Designing an antibody Fv against a profilin-A-like protein from Haliotis

How does a binder hold a surface that mixes greasy helical side chains with hydroxyls, charges and exposed backbone? It must cover the nonpolar parts while leaving polar groups a partner or access to water. Every structure and outcome here is a computational prediction, and none comes from an assay.

Target: MSSSWENWATSCLTTGAAKQQASHHAGVFGLDGSVWGATDEVAREIPKDFFMTVSTIMSGGPGAGKLKIKDKSYITIRSDANLLIAKSGAGGMTVSKSKQTYVIGLYDDESVQPSNNCLAVTSICDALKDCGY

Starting design: VH: DVQLQESGPSLVKPSQTLSLTCSVTGDSIIYKFWSWIRKFPGNRLEYMGFVLPFGITFYNPSLKSRISITRDTSKNQYYLDLNSVTTEDTATYYCANGSLEYWGQGTLVTVSA VL: DIVLTQSPATLSVTPGNSVSLSCRASQSVRDNLHWYQQKSHESPRLLIKYATERLSGIPSRFSGSGSGTDFTLSINSVETEDFGMYFCQQMGPELSTFGGGTKLEIK

Modelled complex:
């Protein structure tokens, strides 16, 4: 059954008028790391402790070298209180924080431009903020 | 400062398609979500649906077979099409931004033979 | 669907008196409940967002309270420009819903 949260996550997969690929895997999570919606099992299985590491990095705390999803390690490129951009080889991620959620988009290879990934994830997270989430 | 304005016919015959345009100024429509709402005689408000960034739509289930929301980002406009209208679709139609803070002025559409 | 029930349907008041308008949700909406005013021939105007947050430019005589399922809009010392319709609204993940409204009219 498709939930409304899965539709929000799906909206992170493409961006722009040409519907360019922006993420290979996406999800909407509560601030406690609980899954609200996910596009696939890769996103659904992101562990809760990943989001604790994200929270630490966004708060300006130590977290470099600990940003992992299963056996992939990510290097933080940019972070602030509500945004995290990170890379793992040709792949990467954007995480954006709203009042009640983290919105995350992962990409696996160079077929996704990092700027498209960031744009898709932040645009959807901003829309959730406008809905009170 | 975001401004929205509805345009379209004020009179539509039964069985036809009601088509409205919302023109948005003061912000780009591509990266935000945008809504259509209507108010029936008797002051009942109904949320009709919205379009998310990049074109994904959500529709009120009561309208799902009849409603289409589309957009043209080059004109900074988004659209409502409501198929197979009846007199029960007579209402004032509003476009609004996602947080429902900014509304158009509203346009009364009467469905009458 | 989340049903919002507003009461009373009509509220008659003499200017200068204070009133309270009720909105009850069929299930918890946490604080994601918003209040609108609509005067004749005007578009809805957002007064209070997130149950209690008055928008800039809204007179301080308007206040909101409540959380979960029971919400109140209070107007202290009603003025003549306050007469009109008042709606509560909740924002769901796919669909917003509105209450049936309360008409505030002069006694």
């Amino acid at each position: 059954m498709s939930s409304s949260w899965e539709n929000w996550a799906t909206s992170c997969l493409t961006t722009g008028a040409a519907k360019q690929q922006a993420s290979h895997h996406a999800g909407v999570f509560g601030l406690d790391g609980s899954v609200w919606g996910a596009t696939d099992e890769v996103a659904r299985e992101i562990p809760k402790d990943f989001f604790m590491t994200v929270s630490t990095i966004m708060s300006g705390g130590p977290g470099a070298g600990k940003l992992k999803i299963k056996d992939k390690s990510y290097i933080t490129i940019r972070s602030d209180a509500n945004l995290l951009i990170a890379k793992s080889g040709a792949g990467g991620m954007t995480v954006s924080k709203s009042k009640q959620t983290y919105v995350i988009g992962l990409y696996d290879d160079e077929s996704v431009q990092p700027s498209n990934n960031c744009l898709a994830v932040t645009s959807i997270c901003d829309a959730l903020k406008d809905c009170g989430y | 400062d975001v401004q929205l304005q509805e345009s379209g016919p004020s009179l539509v015959k039964p069985s036809q398609t009601l088509s409205l345009t919302c023109s948005v100024t003061g912000d780009s429509i591509i990266y935000k979500f945008w809504s259509w709402i209507r108010k029936f005689p008797g002051n009942r408000l109904e949320y009709m649906g919205f379009v998310l960034p990049f074109g994904i739509t959500f529709y009120n289930p009561s309208l799902k077979s009849r409603i289409s929301i589309t957009r043209d980002t080059s004109k900074n406009q988004y659209y409502l099409d409501l198929n197979s209208v009846t007199t029960e679709d007579t209402a004032t139609y509003y476009c609004a931004n996602g947080s429902l803070e900014y509304w158009g002025q509203g346009t009364l559409v009467t469905v009458s033979a | 669907d989340i049903v919002l029930t507003q009461s009373p349907a009509t509220l008659s008041v003499t200017p200068g008196n204070s009133v309270s308008l009720s909105c009850r949700a069929s299930q918890s909406v946490r604080d994601n409940l918003h209040w609108y005013q609509q005067k004749s021939h005007e578009s809805p105007r957002l007064l209070i967002k997130y149950a209690t947050e008055r928008l800039s430019g809204i007179p301080s005589r308007f206040s909101g309270s409540g959380s979960g399922t029971d919400f109140t809009l209070s107007i202290n010392s009603v003025e003549t420009e306050d007469f009109g319709m008042y709606f509560c609204q909740q924002m769901g993940p796919e669909l917003s819903t509105f209450g049936g409204g309360t008409k505030l009219e002069i006694k």

Numbering runs sequentially along each chain. Binder residues are marked VH or VL, and unmarked residues belong to the target. The baseline is the best design so far.

1. Problem: VH Tyr31 in CDR-H1 rests on Leu119, and VH Leu52 in CDR-H2 on Trp8. Do VH Tyr31Trp and VH Leu52Gly make a better binder? Solution: No, a far worse one is predicted. No reliable pose emerges. Glycine may leave Trp8 less covered, although the larger tryptophan could also be responsible.

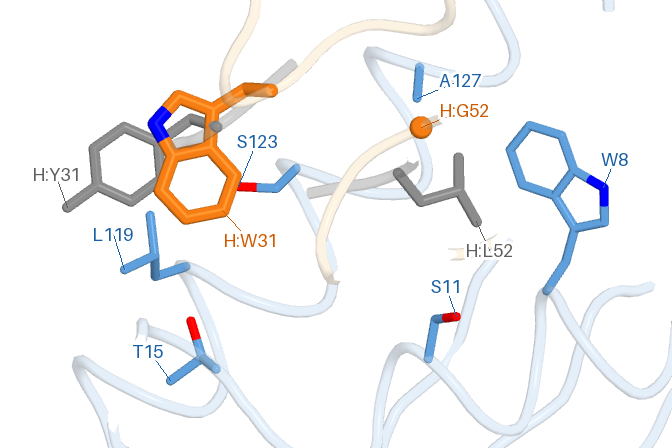
VH Tyr31Trp and VH Leu52Gly near Leu119 and Trp8, with old side chains gray, new ones orange and target residues blue. Here and below, any dashes link polar atoms that lie close in one sampled model; the description keeps to bonds found in a majority of the models.

2. Problem: VH Leu52 touches Trp8, and VH Pro53 lies against helical Ser123 and Ala127. Classify VH Leu52Tyr with VH Pro53Leu as affinity-enhancing, affinity-reducing or neutral. Solution: Strongly affinity-reducing, by prediction. The binding mode is uncertain, so crowding and loss of proline's backbone restraint are only possibilities.

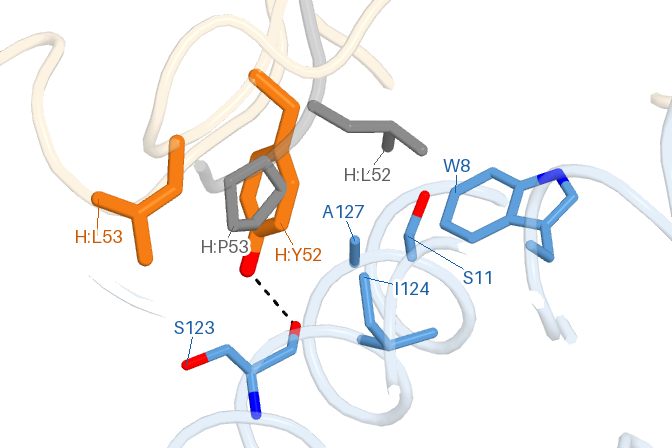
VH Leu52Tyr and VH Pro53Leu with Trp8, Ser123 and Ala127.

3. Problem: VH Tyr31 contacts Leu119, while VH Phe33 spans Ala127, Asp130 and Cys131. Characterise the effect of VH Tyr31His with VH Phe33Val. Solution: Unfavourable: modelled binding suffers. Histidine finds no lasting contact. Valine keeps Ala127 and Cys131, and its backbone hydrogen-bonds to Asp130, but VH Pro53 loses Ser123 and VH Phe54 loses Ala120. Lost helix packing may outweigh the new contacts.

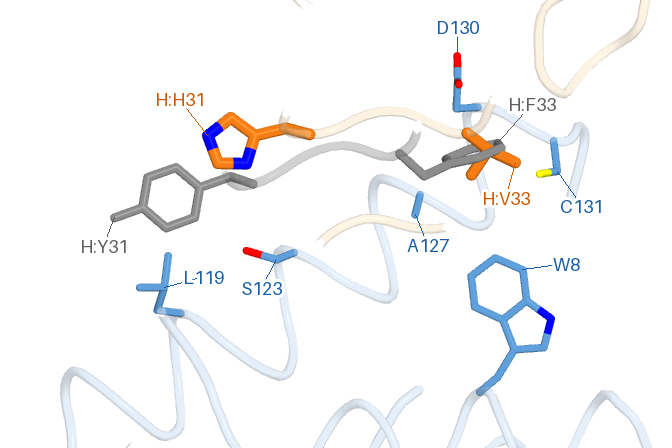
VH Phe33Val and VH Tyr31His with Leu119, Ala127, Asp130 and Cys131.

4. Problem: VH Tyr31 leans on Leu119, and VH Gly98 in CDR-H3 grazes Asp130. VH Tyr31Ala with VH Gly98Arg: good idea or bad? Solution: Bad idea; predicted binding drops sharply, with no dependable pose. Arginine could in principle pair with Asp130, but may not fit where glycine sits, and alanine offers Leu119 little surface.

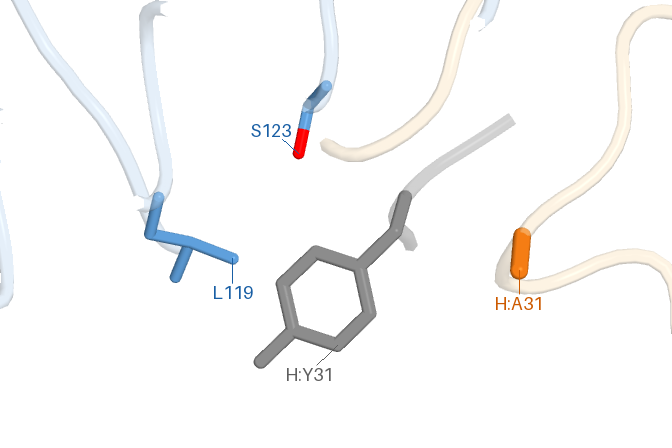
VH Tyr31Ala with Leu119 and Ser123.

5. Problem: VH Leu52 meets Trp8, and VH Pro53 meets Ser123 and Ala127. What would you expect from VH Leu52Trp with VH Pro53Asn? Solution: Expect much weaker binding. The complex cannot be placed with confidence. This stretch of loop may need its original shape, though neither replacement is tested alone.

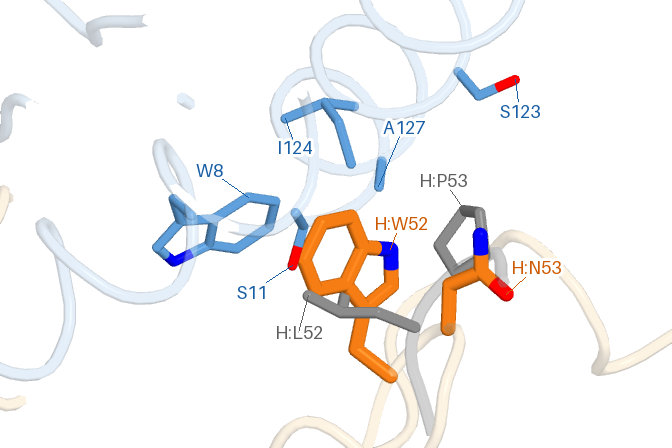
VH Leu52Trp and VH Pro53Asn with Trp8, Ser123 and Ala127.

6. Problem: VH Tyr31 packs against Leu119, and VH Ile56 in CDR-H2 against Ser11. Do VH Tyr31Leu and VH Ile56Thr improve the binder? Solution: Yes, by prediction, and both enter the baseline. Leucine keeps the Leu119 contact, while threonine hydrogen-bonds to Ser11, plausibly suiting that hydroxyl better than isoleucine does. VH Phe58 also reaches Ser4, although the VL Met91 backbone loses its hydrogen bond to Tyr133.

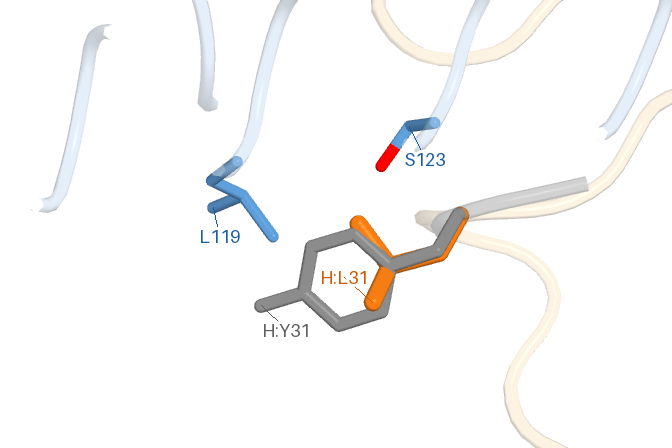
VH Tyr31Leu beside Leu119 and Ser123.

7. Problem: VH Thr56 hydrogen-bonds to Ser11, and VL Gly92 in CDR-L3 brushes Tyr133. How would you classify VH Thr56Arg with VL Gly92Ser? Solution: Affinity-enhancing in the model, so both are carried forward. Arginine lies along Asn7 and Thr10, while serine only skims Cys131 and Tyr133. VH Phe54 gains Ile124, and VL Pro93 gains packing against Trp8. Broader coverage of the helices may explain the improvement.

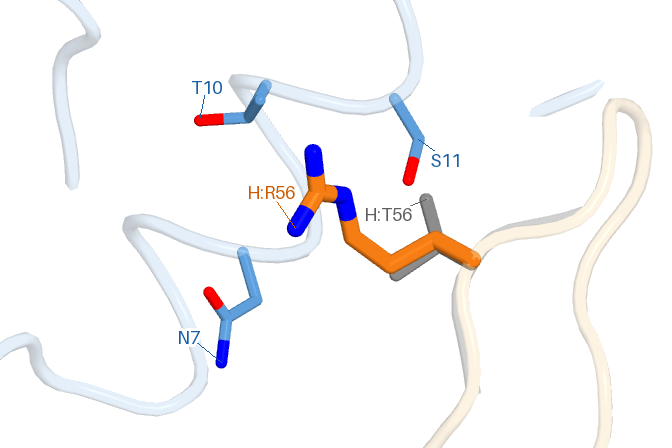
VH Thr56Arg with Asn7, Thr10 and Ser11.

8. Problem: VH Arg56 covers Asn7 and Thr10, and VL Met91 in CDR-L3 touches Cys131. What is the effect of VH Arg56Asn with VL Met91Thr? Solution: Very unfavourable: computed binding falls steeply. Asparagine hydrogen-bonds to Ser11, and threonine to the Cys131 backbone. However, VH Phe54 leaves Ile124, and VH Phe58 leaves Asn7 and Trp8. The added hydrogen bonds apparently cannot repay the lost aromatic packing.

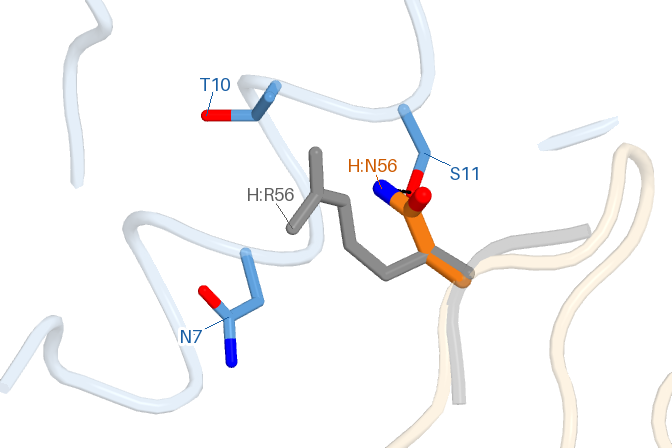
VH Arg56Asn with Asn7, Thr10 and Ser11.

9. Problem: VH Phe33 covers Ala127, Asp130 and Cys131, and VL Met91 also meets Cys131. Is VH Phe33Leu with VL Met91Arg a good idea? Solution: Good idea; predicted affinity rises, and both join the baseline. Leucine keeps only Ala127, arginine packs against Cys131 without a salt bridge, and VH Phe54 gains Leu119. The binder may seat better on this helix, but the contacts do not fully explain the gain.

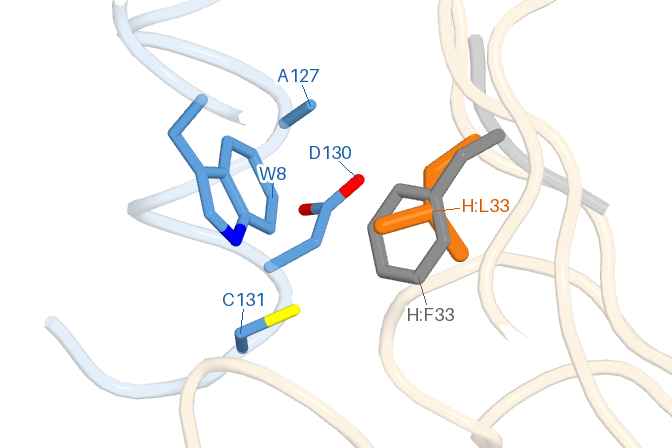
VH Phe33Leu with Ala127, Asp130 and Cys131.

10. Problem: VH Leu31 touches Leu119, and VL Glu94 in CDR-L3 touches Ser4. What should follow from VH Leu31Tyr with VL Glu94Ser? Solution: Expect roughly unchanged binding, and the baseline stays. Tyrosine keeps Leu119, while serine hardly reaches Ser4. Unless the effects cancel, either side chain serves at VH 31 and the glutamate contributes little.

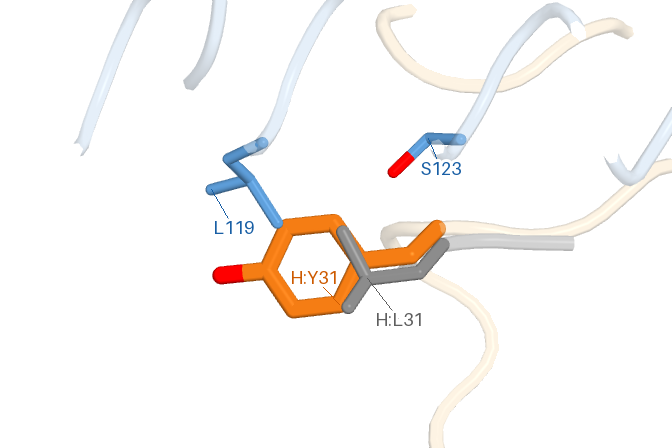
VH Leu31Tyr with Leu119 and Ser123.

11. Problem: In CDR-L1, VL Arg30 hydrogen-bonds to Gln100, while VL Asn32 hydrogen-bonds to the Cys131 backbone and touches Gly132. Do VL Arg30His and VL Asn32Phe make a better binder? Solution: No, a worse one in the prediction. Histidine holds no steady contact, phenylalanine rests on Gln100, and the VL Asp31 salt bridge to Lys99 disappears. This polar edge probably needs hydrogen-bonding partners, which a phenyl ring cannot supply.

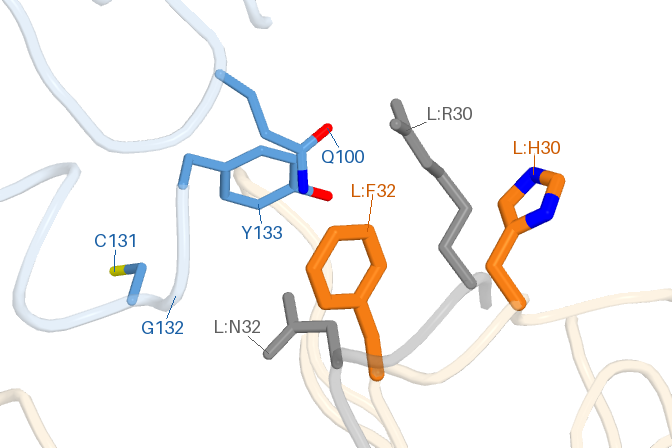
VL Asn32Phe and VL Arg30His with Gln100, Cys131 and Gly132.

12. Problem: VH Phe54 in CDR-H2 contacts Thr15, Leu119, Ala120, Ser123 and Ile124. VL Pro93 in CDR-L3 contacts Ser4, Trp5, Trp8 and Tyr133, its backbone hydrogen-bonding to Trp8. Classify VH Phe54Val with VL Pro93Lys. Solution: Predicted to be strongly affinity-reducing. Valine reaches only Ser11 and Thr15, and lysine makes just a backbone hydrogen bond to Tyr133. Losing both rings probably leaves much nonpolar surface uncovered.

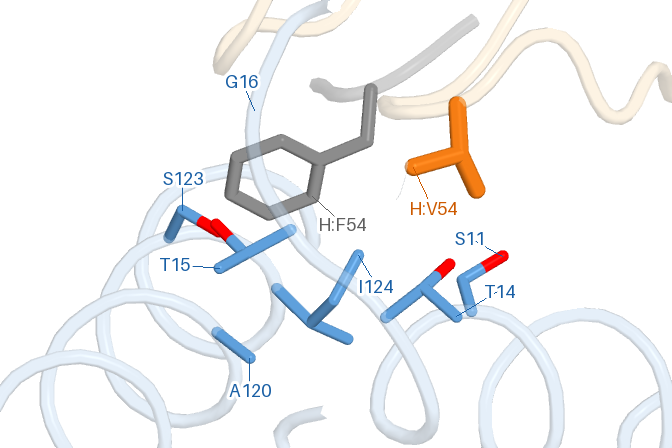
VH Phe54Val with Ser11, Thr15, Ala120, Ser123 and Ile124.

13. Problem: VH Leu31 meets Leu119, and VH Phe58 in CDR-H2 lies on Asn7 and Trp8. Characterise VH Leu31Met with VH Phe58Trp. Solution: Highly unfavourable for modelled binding. Methionine retains Leu119, but tryptophan makes no stable contact. The larger ring may fit poorly beside Trp8, though the pair cannot be separated.

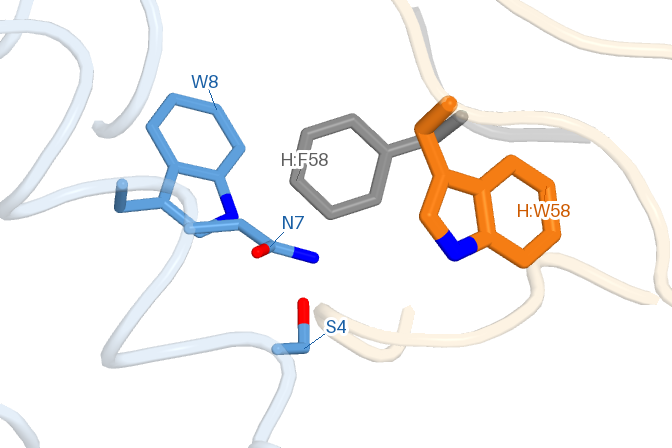
VH Phe58Trp with Ser4, Asn7 and Trp8.

14. Problem: VH Pro53 touches Ser123, Ile124 and Ala127, and VL Arg91 touches Cys131. VH Pro53Gly with VL Arg91Tyr: good idea or bad? Solution: Bad idea; computed affinity drops a long way. Glycine loses the helix contacts. Tyrosine keeps Cys131, and its backbone hydrogen-bonds to Tyr133, but VL Pro93 loses its Trp8 hydrogen bond and Tyr133 packing. Both loops may be less well seated.

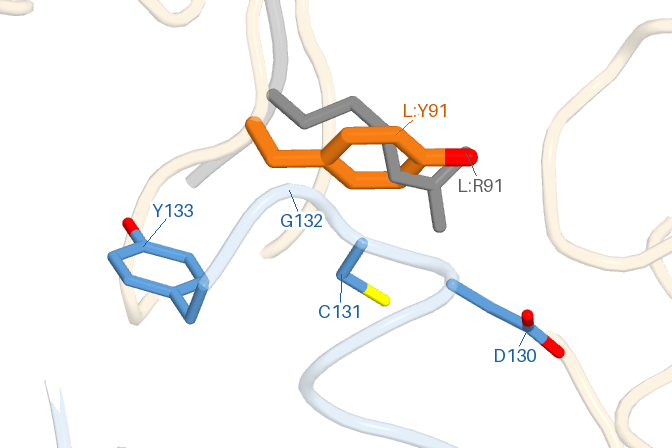
VL Arg91Tyr with Asp130, Cys131 and Tyr133.

15. Problem: VH Leu31 rests on Leu119, and VL Ser92 just grazes Tyr133. What would you expect from VH Leu31Gln with VL Ser92Tyr? Solution: Expect far weaker binding. Glutamine still meets Leu119, and tyrosine only brushes Trp5 and Tyr133. These contacts do not account for so large a loss.

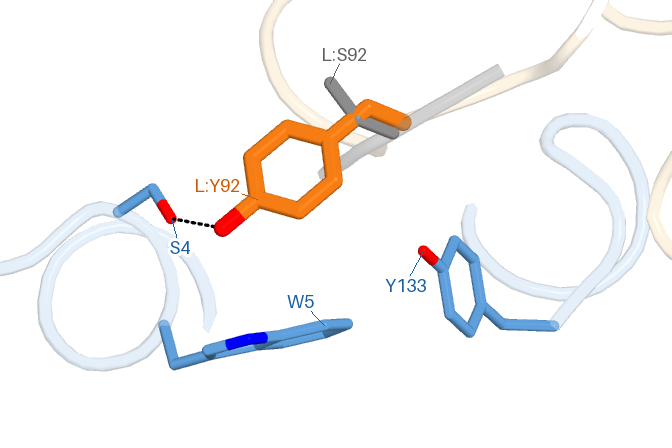
VL Ser92Tyr with Ser4, Trp5 and Tyr133.

The best design is variant 9, predicted to bind far better than the start, with a confidently modelled interface. Relative to the start, it carries VH Tyr31Leu, VH Phe33Leu, VH Ile56Arg, VL Met91Arg and VL Gly92Ser.

Final design: VH: DVQLQESGPSLVKPSQTLSLTCSVTGDSIILKLWSWIRKFPGNRLEYMGFVLPFGRTFYNPSLKSRISITRDTSKNQYYLDLNSVTTEDTATYYCANGSLEYWGQGTLVTVSA VL: DIVLTQSPATLSVTPGNSVSLSCRASQSVRDNLHWYQQKSHESPRLLIKYATERLSGIPSRFSGSGSGTDFTLSINSVETEDFGMYFCQQRSPELSTFGGGTKLEIK

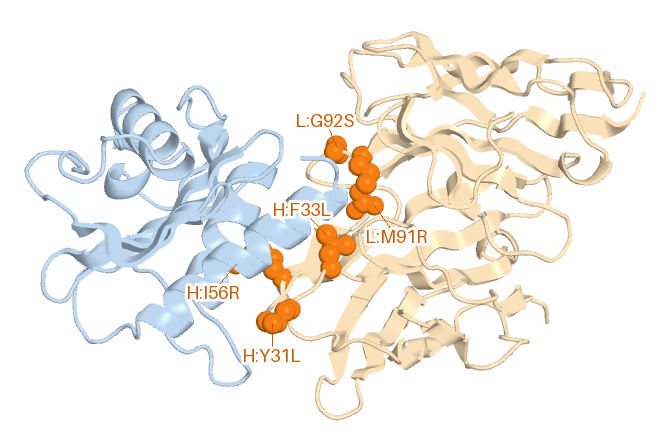
The final complex, with the target pale blue, the binder pale orange and side chains that differ from the start as orange spheres.

So what does this target want? The predictions favour close nonpolar packing on its helices. VH Phe50, VH Leu52, VH Phe58 and VL Pro93 gather around Trp8, while VH Leu33, VH Pro53 and VH Phe54 cover the stretch from Leu119 to Ala127. Leucine or tyrosine at VH 31 serves Leu119.

The polar margins favour long or hydrogen-bonding side chains: VH Arg56 along Asn7, Thr10 and Ser11, VL Arg91 against Cys131, VL Arg30 for Gln100, VL Asp31 for Lys99, and VL Asn32 for the Cys131 backbone.

Since replacements come in pairs, the warnings about single positions are inferences. The predictions argue against resizing VH Leu52, VH Phe54 or VH Phe58, removing either interface proline, adding bulk at VH 98 or VL 92, and trading aromatic packing for extra hydrogen bonds.